# Tuning a minibinder against a hemerythrin domain

Our target is a hemerythrin domain-containing protein from Streptosporangiaceae.

Here is its sequence: MADDLQRALAVGNELIAIHARFRDQLATLRAQAAGHPPQLDMDLKTHCLTFCEALHEHHQGEDHIGFPLLEQHFPTLRPVLEKLRDEHVVVARIYHDLTEALRREDLRQLRADLDRLTAELESHFDYEEEQLVAALNQLPGPA

And here is the minibinder we start from: DDDDDDDARYQKLLILILYRSIDYRLDVFFAFRRRRRRRGDDDDDDADDILYLLIFRSAFKALLKIIEDFIKR

The two are predicted to dock like this:
Amino acid sequence: MADDLQRALAVGNELIAIHARFRDQLATLRAQAAGHPPQLDMDLKTHCLTFCEALHEHHQGEDHIGFPLLEQHFPTLRPVLEKLRDEHVVVARIYHDLTEALRREDLRQLRADLDRLTAELESHFDYEEEQLVAALNQLPGPA
Amino acid sequence: DDDDDDDARYQKLLILILYRSIDYRLDVFFAFRRRRRRRGDDDDDDADDILYLLIFRSAFKALLKIIEDFIKR
């Protein structure tokens, strides 16, 4: 019974799933911006803002809850978690620039910021998944 | 040593709740997007979009604080 419940709580697999959703949203946003006329419409603006807020919240949950819990159970992950927190700062600078491009209605800058965000997030998500998925799946099994 | 197993189980569930809250925010956005597209393309109701963003931002901050307070035990 306990082993079946712990398998149902495969949190590392949920990390992969949420990252796949962010990848899909980002690809959709890049396609929207690439074909977009110069005047930004509200659909593109609200999609971009919603994406940035969701990404911000994902990283806030990691920085304040998920990473501290991982470090508590796996202290040797501390250097990995520090690197991931540093990458969250880089990502935040990019989506801040992206929201400023939206405010200025600067489509060219928006496209450039989406490209920068894509490159940074692909590297970030790959590294995080490589380093943390197994640890997340092992959290409820203290021996 | 005595009850660390129960704490670890609850901690894993808290992380799952955080991931699911992100999915929920995105699902609600796409539901609103589909409604706007069905109503037509000339409705510039920016106040509703801003209100949505503010409501979910506030809800997430509250969730995060509740979880942080629980963990500090």
């Amino acid at each position: 019974m306990a082993d079946d419940l712990q398998r149902a709580l495969a949190v590392g697999n949920e990390l992969i799933a949420i990252h796949a959703r962010f990848r899909d949203q980002l690809a959709t946003l890049r396609a929207q911006a690439a074909g977009h006329p110069p005047q930004l419409d509200m659909d593109l603006k609200t999609h971009c803002l919603t994406f940035c807020e969701a990404l911000h919240e994902h990283h806030q949950g990691e920085d304040h809850i998920g990473f501290p819990l991982l470090e508590q159970h796996f202290p040797t992950l501390r250097p990995v978690l520090e690197k991931l927190r540093d990458e969250h700062v880089v990502v935040a600078r990019i989506y801040h620039d992206l929201t400023e491009a939206l405010r200025r209605e600067d489509l060219r800058q928006l496209r450039a910021d989406l490209d920068r965000l894509t490159a940074e997030l692909e590297s970030h998500f790959d590294y995080e998944e490589e380093q943390l998925v197994a640890a997340l799946n092992q959290l409820p099994g203290p021996a | 040593d005595d009850d660390d197993d129960d704490d670890a189980r609850y901690q894993k569930l808290l992380i799952l709740i955080l991931y699911r809250s992100i999915d929920y925010r995105l699902d609600v956005f796409f539901a609103f997007r589909r409604r706007r597209r069905r109503r037509g393309d000339d409705d510039d109701d920016d106040a509703d979009d801003i209100l949505y963003l503010l409501i979910f931002r506030s809800a997430f901050k509250a969730l995060l604080k509740i979880i942080e307070d629980f963990i500090k035990r």

Everything we say here about structures and binding outcomes is computed, not measured.

## 1. Leu13 to Ser

Let's begin in the binder's first helix and change Leu13 to Ser. The leucine has no lasting contact with the target.

Predicted binding is weaker, so we keep the starting design. Serine finds no partner either, and elsewhere the binder loses a salt bridge to target Asp43 and some packing against target Thr46 and Leu49. Serine favors helices less than leucine does, which may matter, but the local contacts don't explain the result.

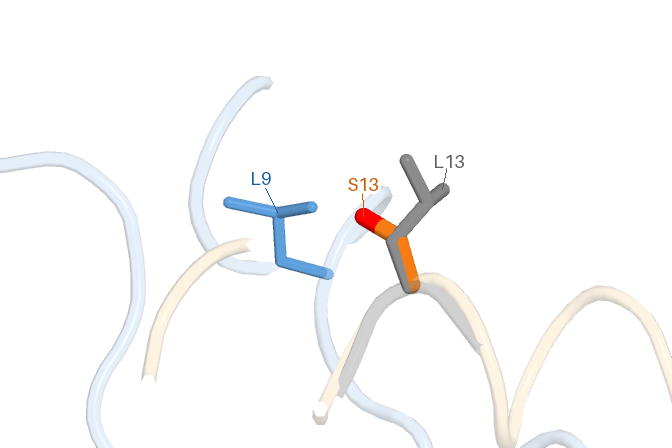
Binder Leu13 to Ser near target Leu9, with the old side chain in gray, the new one in orange and the target in blue. The close-ups each come from a single predicted structure, whose polar contacts are dashed; some don't hold up in repeat predictions, and the text doesn't count them.

## 2. Asp27 to Pro

Farther along that helix, binder Asp27 forms a salt bridge with target Arg21. What happens when we change Asp27 to Pro?

Predicted binding becomes much weaker, and we drop the variant. It cannot be placed reliably on the target. Proline removes the negative charge and also tends to break helices, so both the salt bridge and the backbone may suffer.

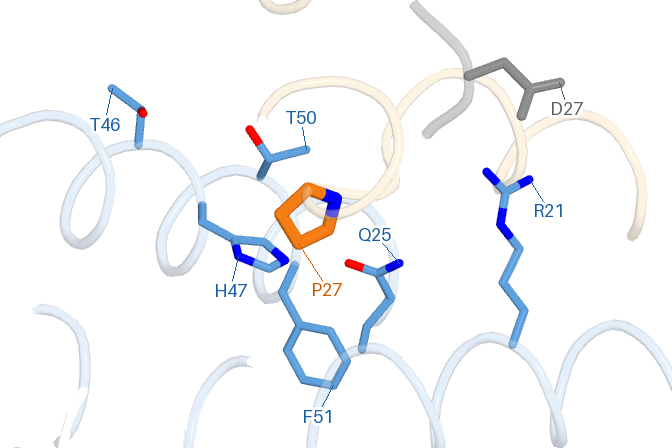
Binder Asp27 to Pro, overlaid on the earlier design's pose, with target residues including Arg21, Gln25 and His47.

## 3. Leu53 to Ile

Now we cross to the binder's second helix for Leu53 to Ile. The leucine rests against target Leu49 and Thr50.

This time predicted binding is stronger, and the variant becomes the best design so far. Ile53 stays with target Leu49 and exchanges Thr50 for Glu53. Isoleucine is just as large and similarly hydrophobic, but it branches closer to the backbone, so the gain probably comes from shape.

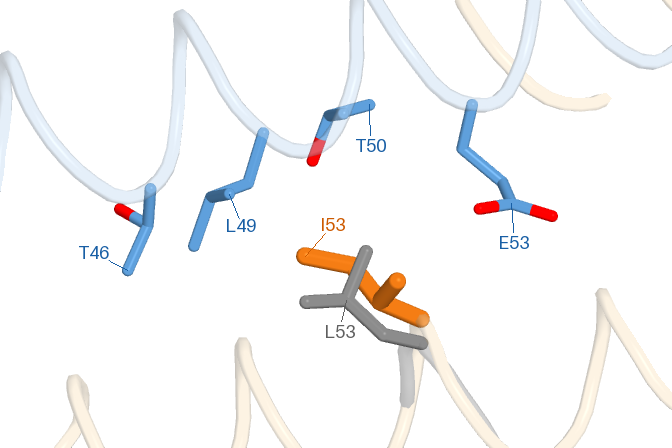
Binder Leu53 to Ile beside target Thr46, Leu49, Thr50 and Glu53.

## 4. Leu64 to Asn

Carrying Ile53 forward, we change binder Leu64 to Asn. This leucine, also in the second helix, lies against target His64 and Ile65.

The result is much weaker predicted binding, so leucine stays. We get no dependable structure of the complex, but a short, polar amide is likely a poor substitute for hydrocarbon next to the target's isoleucine.

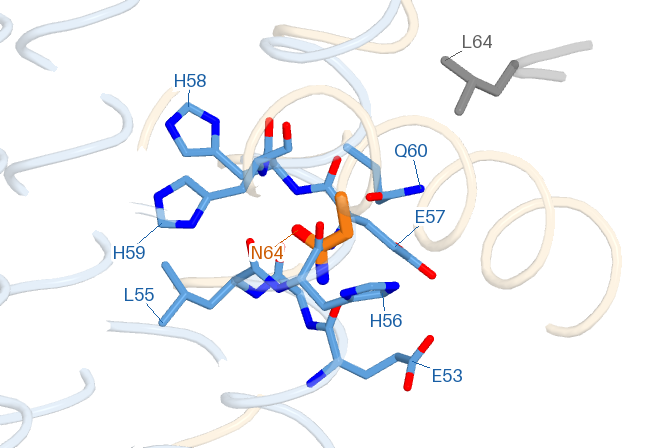
Binder Leu64 to Asn, superimposed on the earlier design's pose, with the target stretch from Glu53 to Gln60.

## 5. Phe29 to Tyr

Back in the first helix, binder Phe29 touches target Thr50. Changing Phe29 to Tyr puts a hydroxyl on its ring.

Predicted binding is about the same, and we leave the mutation behind. Tyr29 keeps the contact with target Thr50 and adds packing and a hydrogen bond to Thr46. Perhaps that bond only replaces one that water would otherwise make.

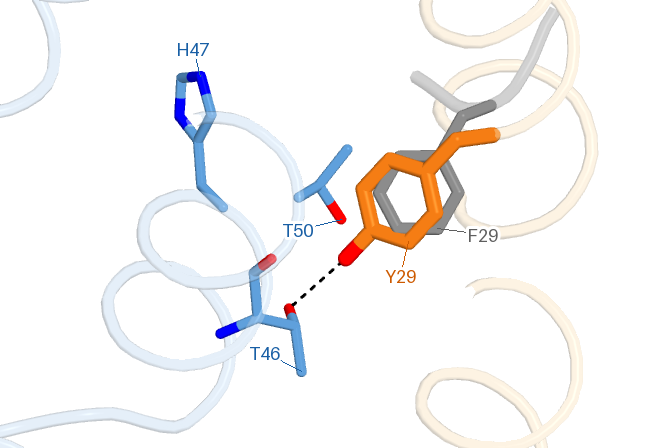
Binder Phe29 to Tyr with target Thr46, His47 and Thr50.

## 6. Asp27 to Ser

Let's return to the binder aspartate that pairs with target Arg21, and change Asp27 to Ser.

Predicted binding is much weaker, and we keep the aspartate. Serine only grazes the arginine, and the salt bridge is gone. Notice what this adds to the proline result. Serine is far easier to fit into a helix, yet it also fares badly, so the lost charge pair is the likely common cause.

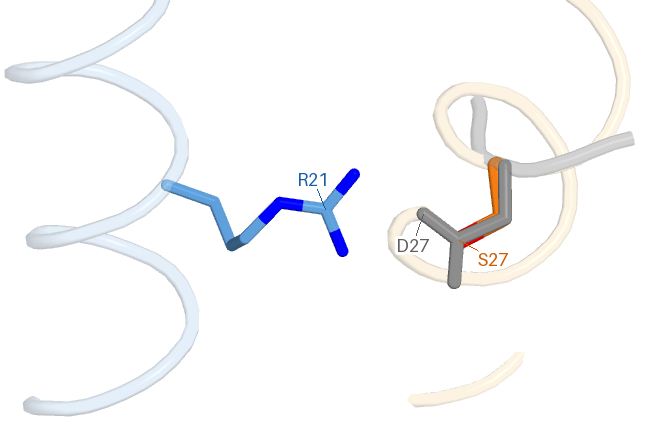
Binder Asp27 to Ser opposite target Arg21.

## 7. Leu13 to Ile

Next comes binder Leu13 to Ile. In the best design so far, this leucine touches Pro142, near the end of the target chain.

We see essentially no change in predicted binding, so leucine remains. Isoleucine touches the same proline. Taken with the serine variant, this suggests that a sizable hydrophobic side chain is useful here, while its branching matters little.

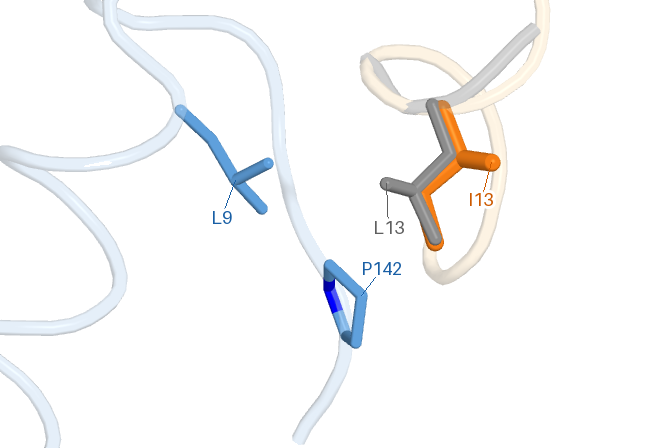
Binder Leu13 to Ile near target Leu9 and Pro142.

## 8. Asp23 to Glu

Binder Asp23, in the first helix, meets target Arg21 through a salt bridge and a backbone hydrogen bond. Asp23 to Glu keeps the charge and lengthens the side chain by one carbon.

Predicted binding comes out weaker, and we set the variant aside. Glu23 leaves the arginine, leans on target Ile18 and comes close to target Glu14, another negative charge. Elsewhere, binder Leu26 and Arg36 gain contacts while Phe30 loses its contact with target His47. The likeliest problem is that the extra length trades attraction for repulsion.

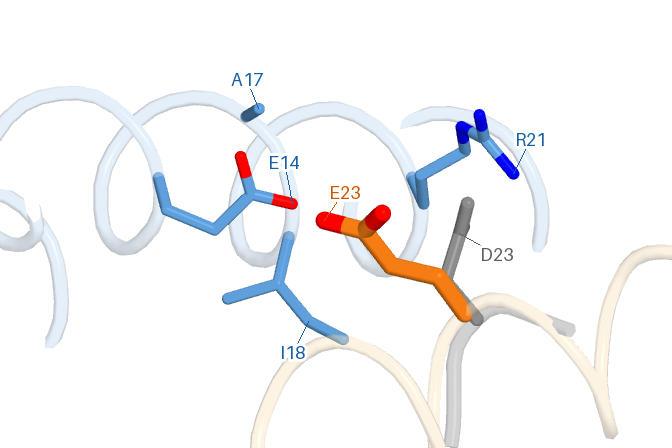
Binder Asp23 to Glu among target Glu14, Ala17, Ile18 and Arg21.

## 9. Phe56 to His

In the second helix, binder Phe56 only brushes target Glu57. Here we change Phe56 to His, a smaller and more polar ring.

Predicted binding turns out much weaker, so we retain phenylalanine. No convincing bound arrangement emerges, and so faint an original contact doesn't explain why. One possibility is that the ring helps hold the binder's own helices together.

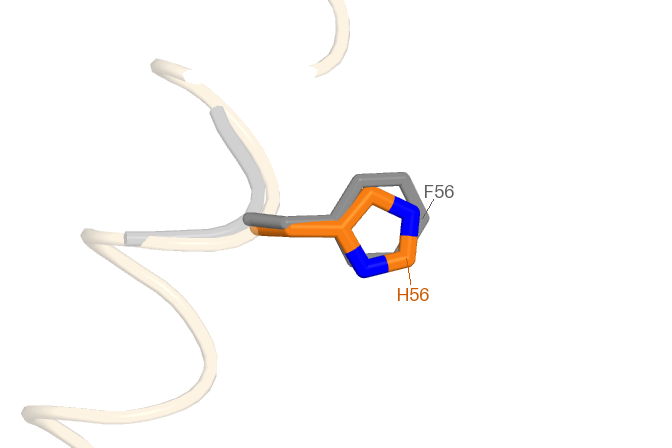
Binder Phe56 to His, with no target residue near enough to be drawn.

## 10. Leu26 to Lys

Now consider binder Leu26 to Lys, in the first helix. The leucine sits against target Arg21 and Ala54.

We get much weaker predicted binding and discard the variant. Its position on the target is uncertain, but lysine would plausibly disturb the nonpolar packing and put a positive charge beside the target's positive arginine.

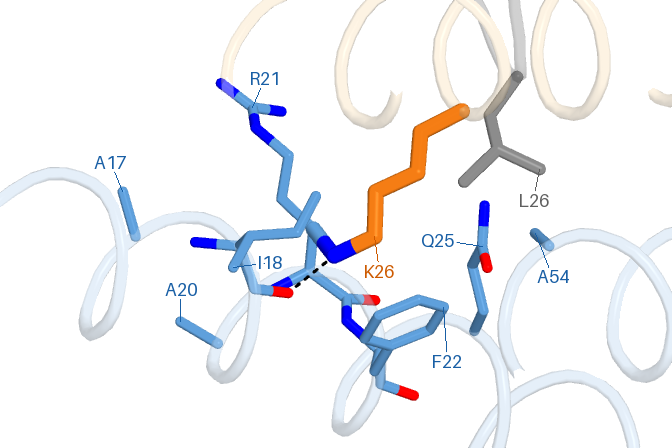
Binder Leu26 to Lys with target residues including Arg21, Phe22, Gln25 and Ala54.

## 11. Asp4 to Gln, Ile15 to Leu, Leu18 to Arg and Ile67 to Leu

This variant combines Asp4 to Gln, Ile15 to Leu and Leu18 to Arg in the binder's first helix with Ile67 to Leu in its second. Asp4 has no regular partner. Ile15 touches target Val11, Gly66 and Leu69, Leu18 touches target Gly61 and Ile65, and Ile67 shares that Ile65.

Together they make predicted binding much weaker, and none is kept. There is no trustworthy complex to inspect. We might suspect the arginine, a charge introduced at a hydrophobic patch, but we cannot separate its effect from the others.

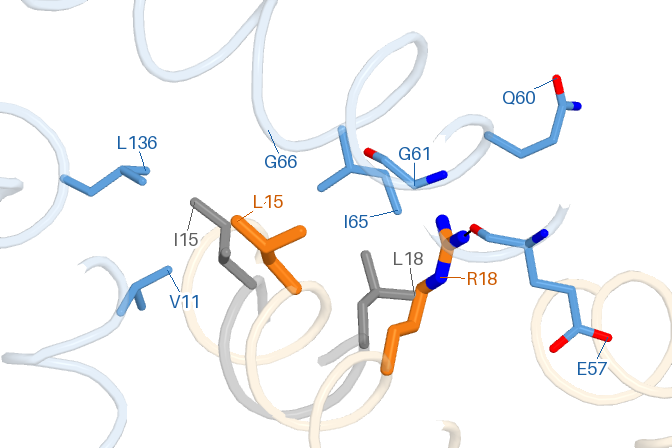
Binder Ile15 to Leu and Leu18 to Arg, with target residues including Val11, Gly61, Ile65 and Gly66.

## 12. Tyr19 to Phe, Phe29 to Tyr, Phe30 to Lys and Asp43 to Asn

Here the binder's first helix takes Tyr19 to Phe, Phe29 to Tyr and Phe30 to Lys, and its loop takes Asp43 to Asn. Tyr19 lies against target Glu14, Leu15 and His58. Both phenylalanines touch target Thr50, Phe30 also reaches target His47, and the loop residue has no lasting contact.

Predicted binding is stronger, so all four mutations enter the best design so far. Phe19 contacts target Glu14, Leu15 and Ile18, and Tyr29 contacts target His47 and Thr50. Binder Lys30 and Asn43 have no steady partners. Elsewhere, binder Leu26 gains target Phe22 and a backbone hydrogen bond to Gln25, and binder Phe32 reaches target Thr46, although binder Arg33 loses its salt bridge to target Asp43.

Removing the hydroxyl at position 19 may suit its largely nonpolar neighbors, but no single mutation can take the credit. Remember that Phe29 to Tyr alone made little difference.

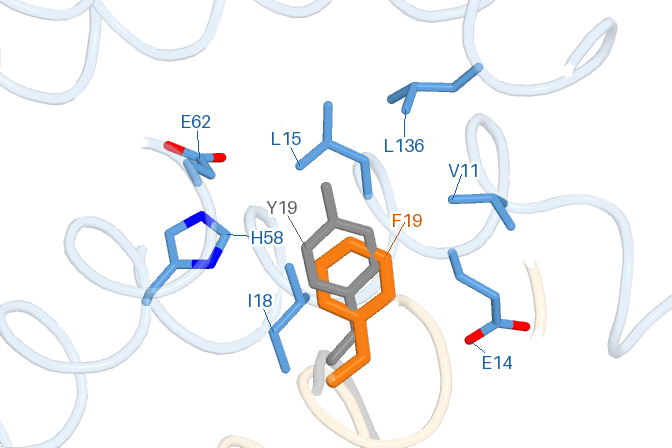
Binder Tyr19 to Phe with target residues including Glu14, Leu15, Ile18 and His58.

## 13. Lys12 to Phe, Ile22 to Phe, Arg33 to Tyr and Ile71 to Val

On that new background, we change binder Lys12 to Phe, Ile22 to Phe, Arg33 to Tyr and, in the second helix, Ile71 to Val. Lys12 lies along target Leu9, Val11 and Leu139, hydrogen bonding to the Leu139 backbone. Ile22 nestles among target Ile18, Phe22, Glu57 and His58. Arg33 touches target Asp43, and Ile71 touches target Ile65 and Leu69.

Much weaker predicted binding follows, and we carry nothing forward. The variant has no well-defined placement. A ring might crowd position 22, and phenylalanine cannot hydrogen bond as lysine's side chain can, though any of the four could contribute.

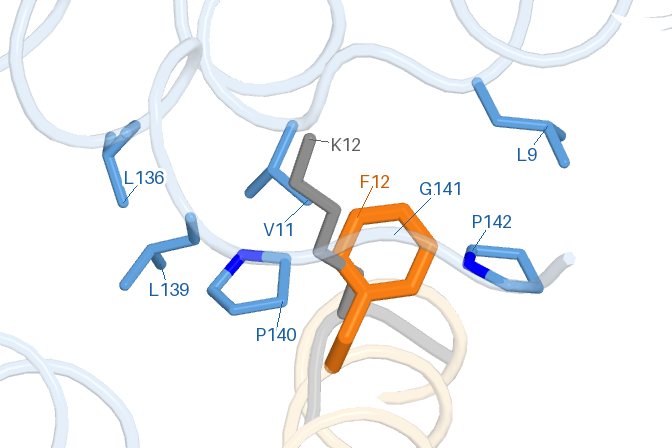
Binder Lys12 to Phe with target residues including Leu9, Val11, Leu139 and Pro140.

## 14. Leu13 to Arg, Leu16 to Phe, Ile22 to Leu and Glu68 to Ser

Now we combine binder Leu13 to Arg, Leu16 to Phe, Ile22 to Leu and Glu68 to Ser. Leu13 skims target Leu9, Leu16 covers target Leu9, Val11 and Glu14, and Ile22 occupies the site we just met. From the second helix, Glu68 hydrogen bonds to target His64 and touches Ile65.

For this combination, predicted binding is much weaker, so the best design so far stands. Arg13 has no steady contact, and Phe16 retains only target Glu14. Leu22 keeps target Ile18 and His58 but trades Phe22 and Glu57 for Ala54. Ser68 hardly reaches target His64. Binder Phe19 picks up some packing, but the combined losses probably outweigh it.

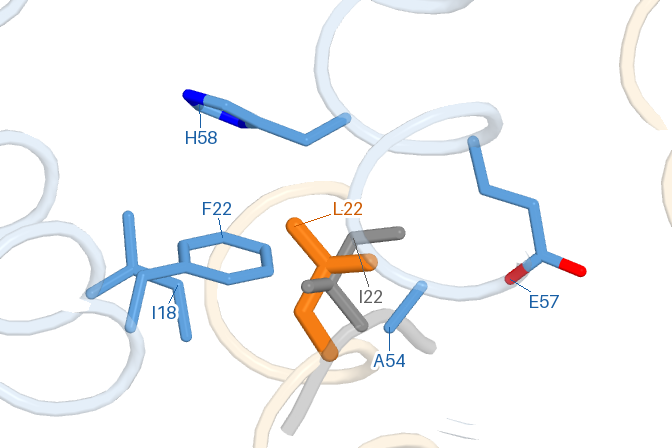
Binder Ile22 to Leu among target Ile18, Phe22, Ala54, Glu57 and His58.

## 15. Phe56 to Met, Phe60 to Trp, Leu64 to Phe and Ile67 to Thr

These mutations run along one face of the binder's second helix: Phe56 to Met, Phe60 to Trp, Leu64 to Phe and Ile67 to Thr. Phe60 rests on target Glu57, which Phe56 just brushes. Leu64 meets target His64 and Ile65, and Ile67 also meets that isoleucine.

Predicted binding is far weaker, and we reject the set. Without a reliable bound structure we can only infer a cause: the larger rings may not fit, while threonine gives up hydrophobic surface.

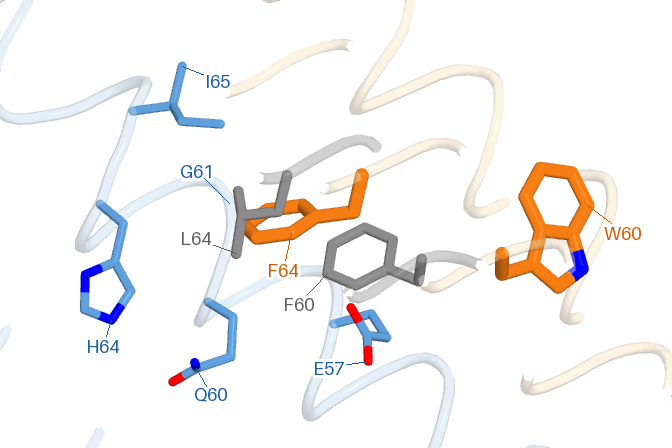
Binder Leu64 to Phe and Phe60 to Trp beside target Glu57, Gln60, Gly61, His64 and Ile65.

## 16. Asp49 to Thr

Early in the second helix, binder Asp49 touches target Thr46. We change Asp49 to Thr.

That leaves predicted binding roughly where it was, so aspartate stays. Thr49 hydrogen bonds to target Thr46 and packs against it and Leu49, and further contacts appear nearby. As with Phe29 to Tyr, a new hydrogen bond to this threonine brings no clear benefit, possibly because water serves it just as well.

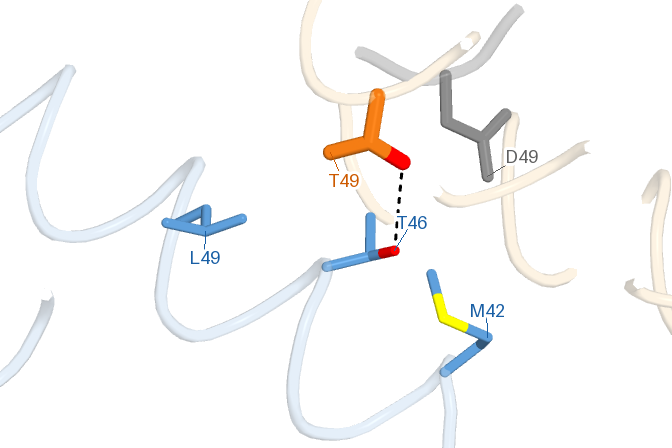
Binder Asp49 to Thr near target Met42, Thr46 and Leu49.

## 17. Arg25 to Phe

In the first helix, binder Arg25 lies against target Glu53 and Ala54 and forms a salt bridge with Glu57. The mutation is Arg25 to Phe.

Predicted binding gets stronger, and we keep it. Phe25 gives up the salt bridge and covers target Thr50, Glu53 and Ala54. Nearby, binder Ile53 regains target Glu53 and binder Phe56 settles against target Glu57, while a few other contacts shift or disappear. A rigid ring lying across this helix may be worth more than a flexible charge pair.

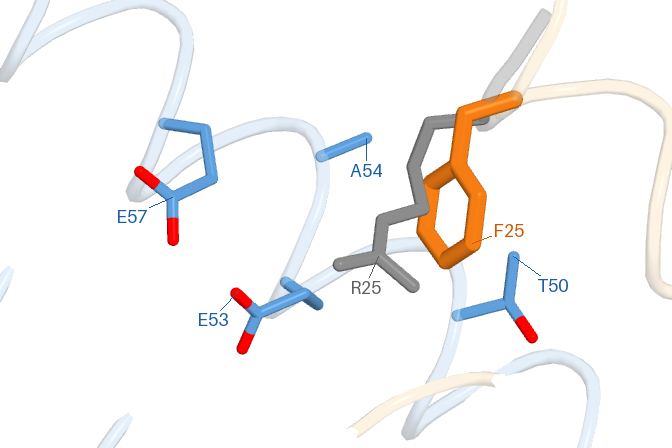
Binder Arg25 to Phe with target Thr50, Glu53, Ala54 and Glu57.

## What this target wants from a binder

That last variant is our best overall, with much stronger predicted binding than the start and a confidently modelled interface. It carries Tyr19 to Phe, Arg25 to Phe, Phe29 to Tyr, Phe30 to Lys, Asp43 to Asn and Leu53 to Ile.

Here is its sequence: DDDDDDDARYQKLLILILFRSIDYFLDVYKAFRRRRRRRGDDNDDDADDILYILIFRSAFKALLKIIEDFIKR

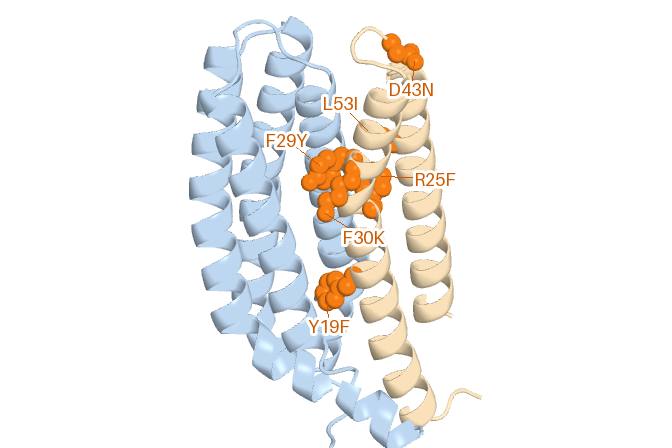
The whole final complex, with the target in pale blue, the binder in pale orange and the side chains that differ from the start as orange spheres.

So what do the predictions favor? First, a hydrophobic face on the binder's first helix. Ile15, Leu18, Phe19, Ile22 and Leu26 cover a target surface that includes Val11, Leu15, Ile18, Phe22 and Ile65. Binder Phe25 extends that face over target Thr50 and Ala54, and binder Lys12 reaches the target's tail. Positions 12, 15, 18, 19 and 22 change only in groups, so their individual preferences are less certain.

Second, they favor well-placed negative charge at target Arg21, supplied by aspartates at binder positions 23 and 27. Next door, binder Arg20 pairs with target Glu14.

Third, they favor nonpolar support from the second helix: isoleucine at 53, phenylalanine at 56 and leucine at 64, with binder Ile67 and Ile71 against target Ile65.

The predictions argue against polar or charged replacements at binder positions 26, 56 and 64, against lengthening Asp23 or neutralizing Asp27, and, more tentatively, against enlarging several packed residues at once. Extra hydrogen bonds to target Thr46 earn little. They favor keeping the aspartates on target Arg21 and refining the hydrophobic fit around them.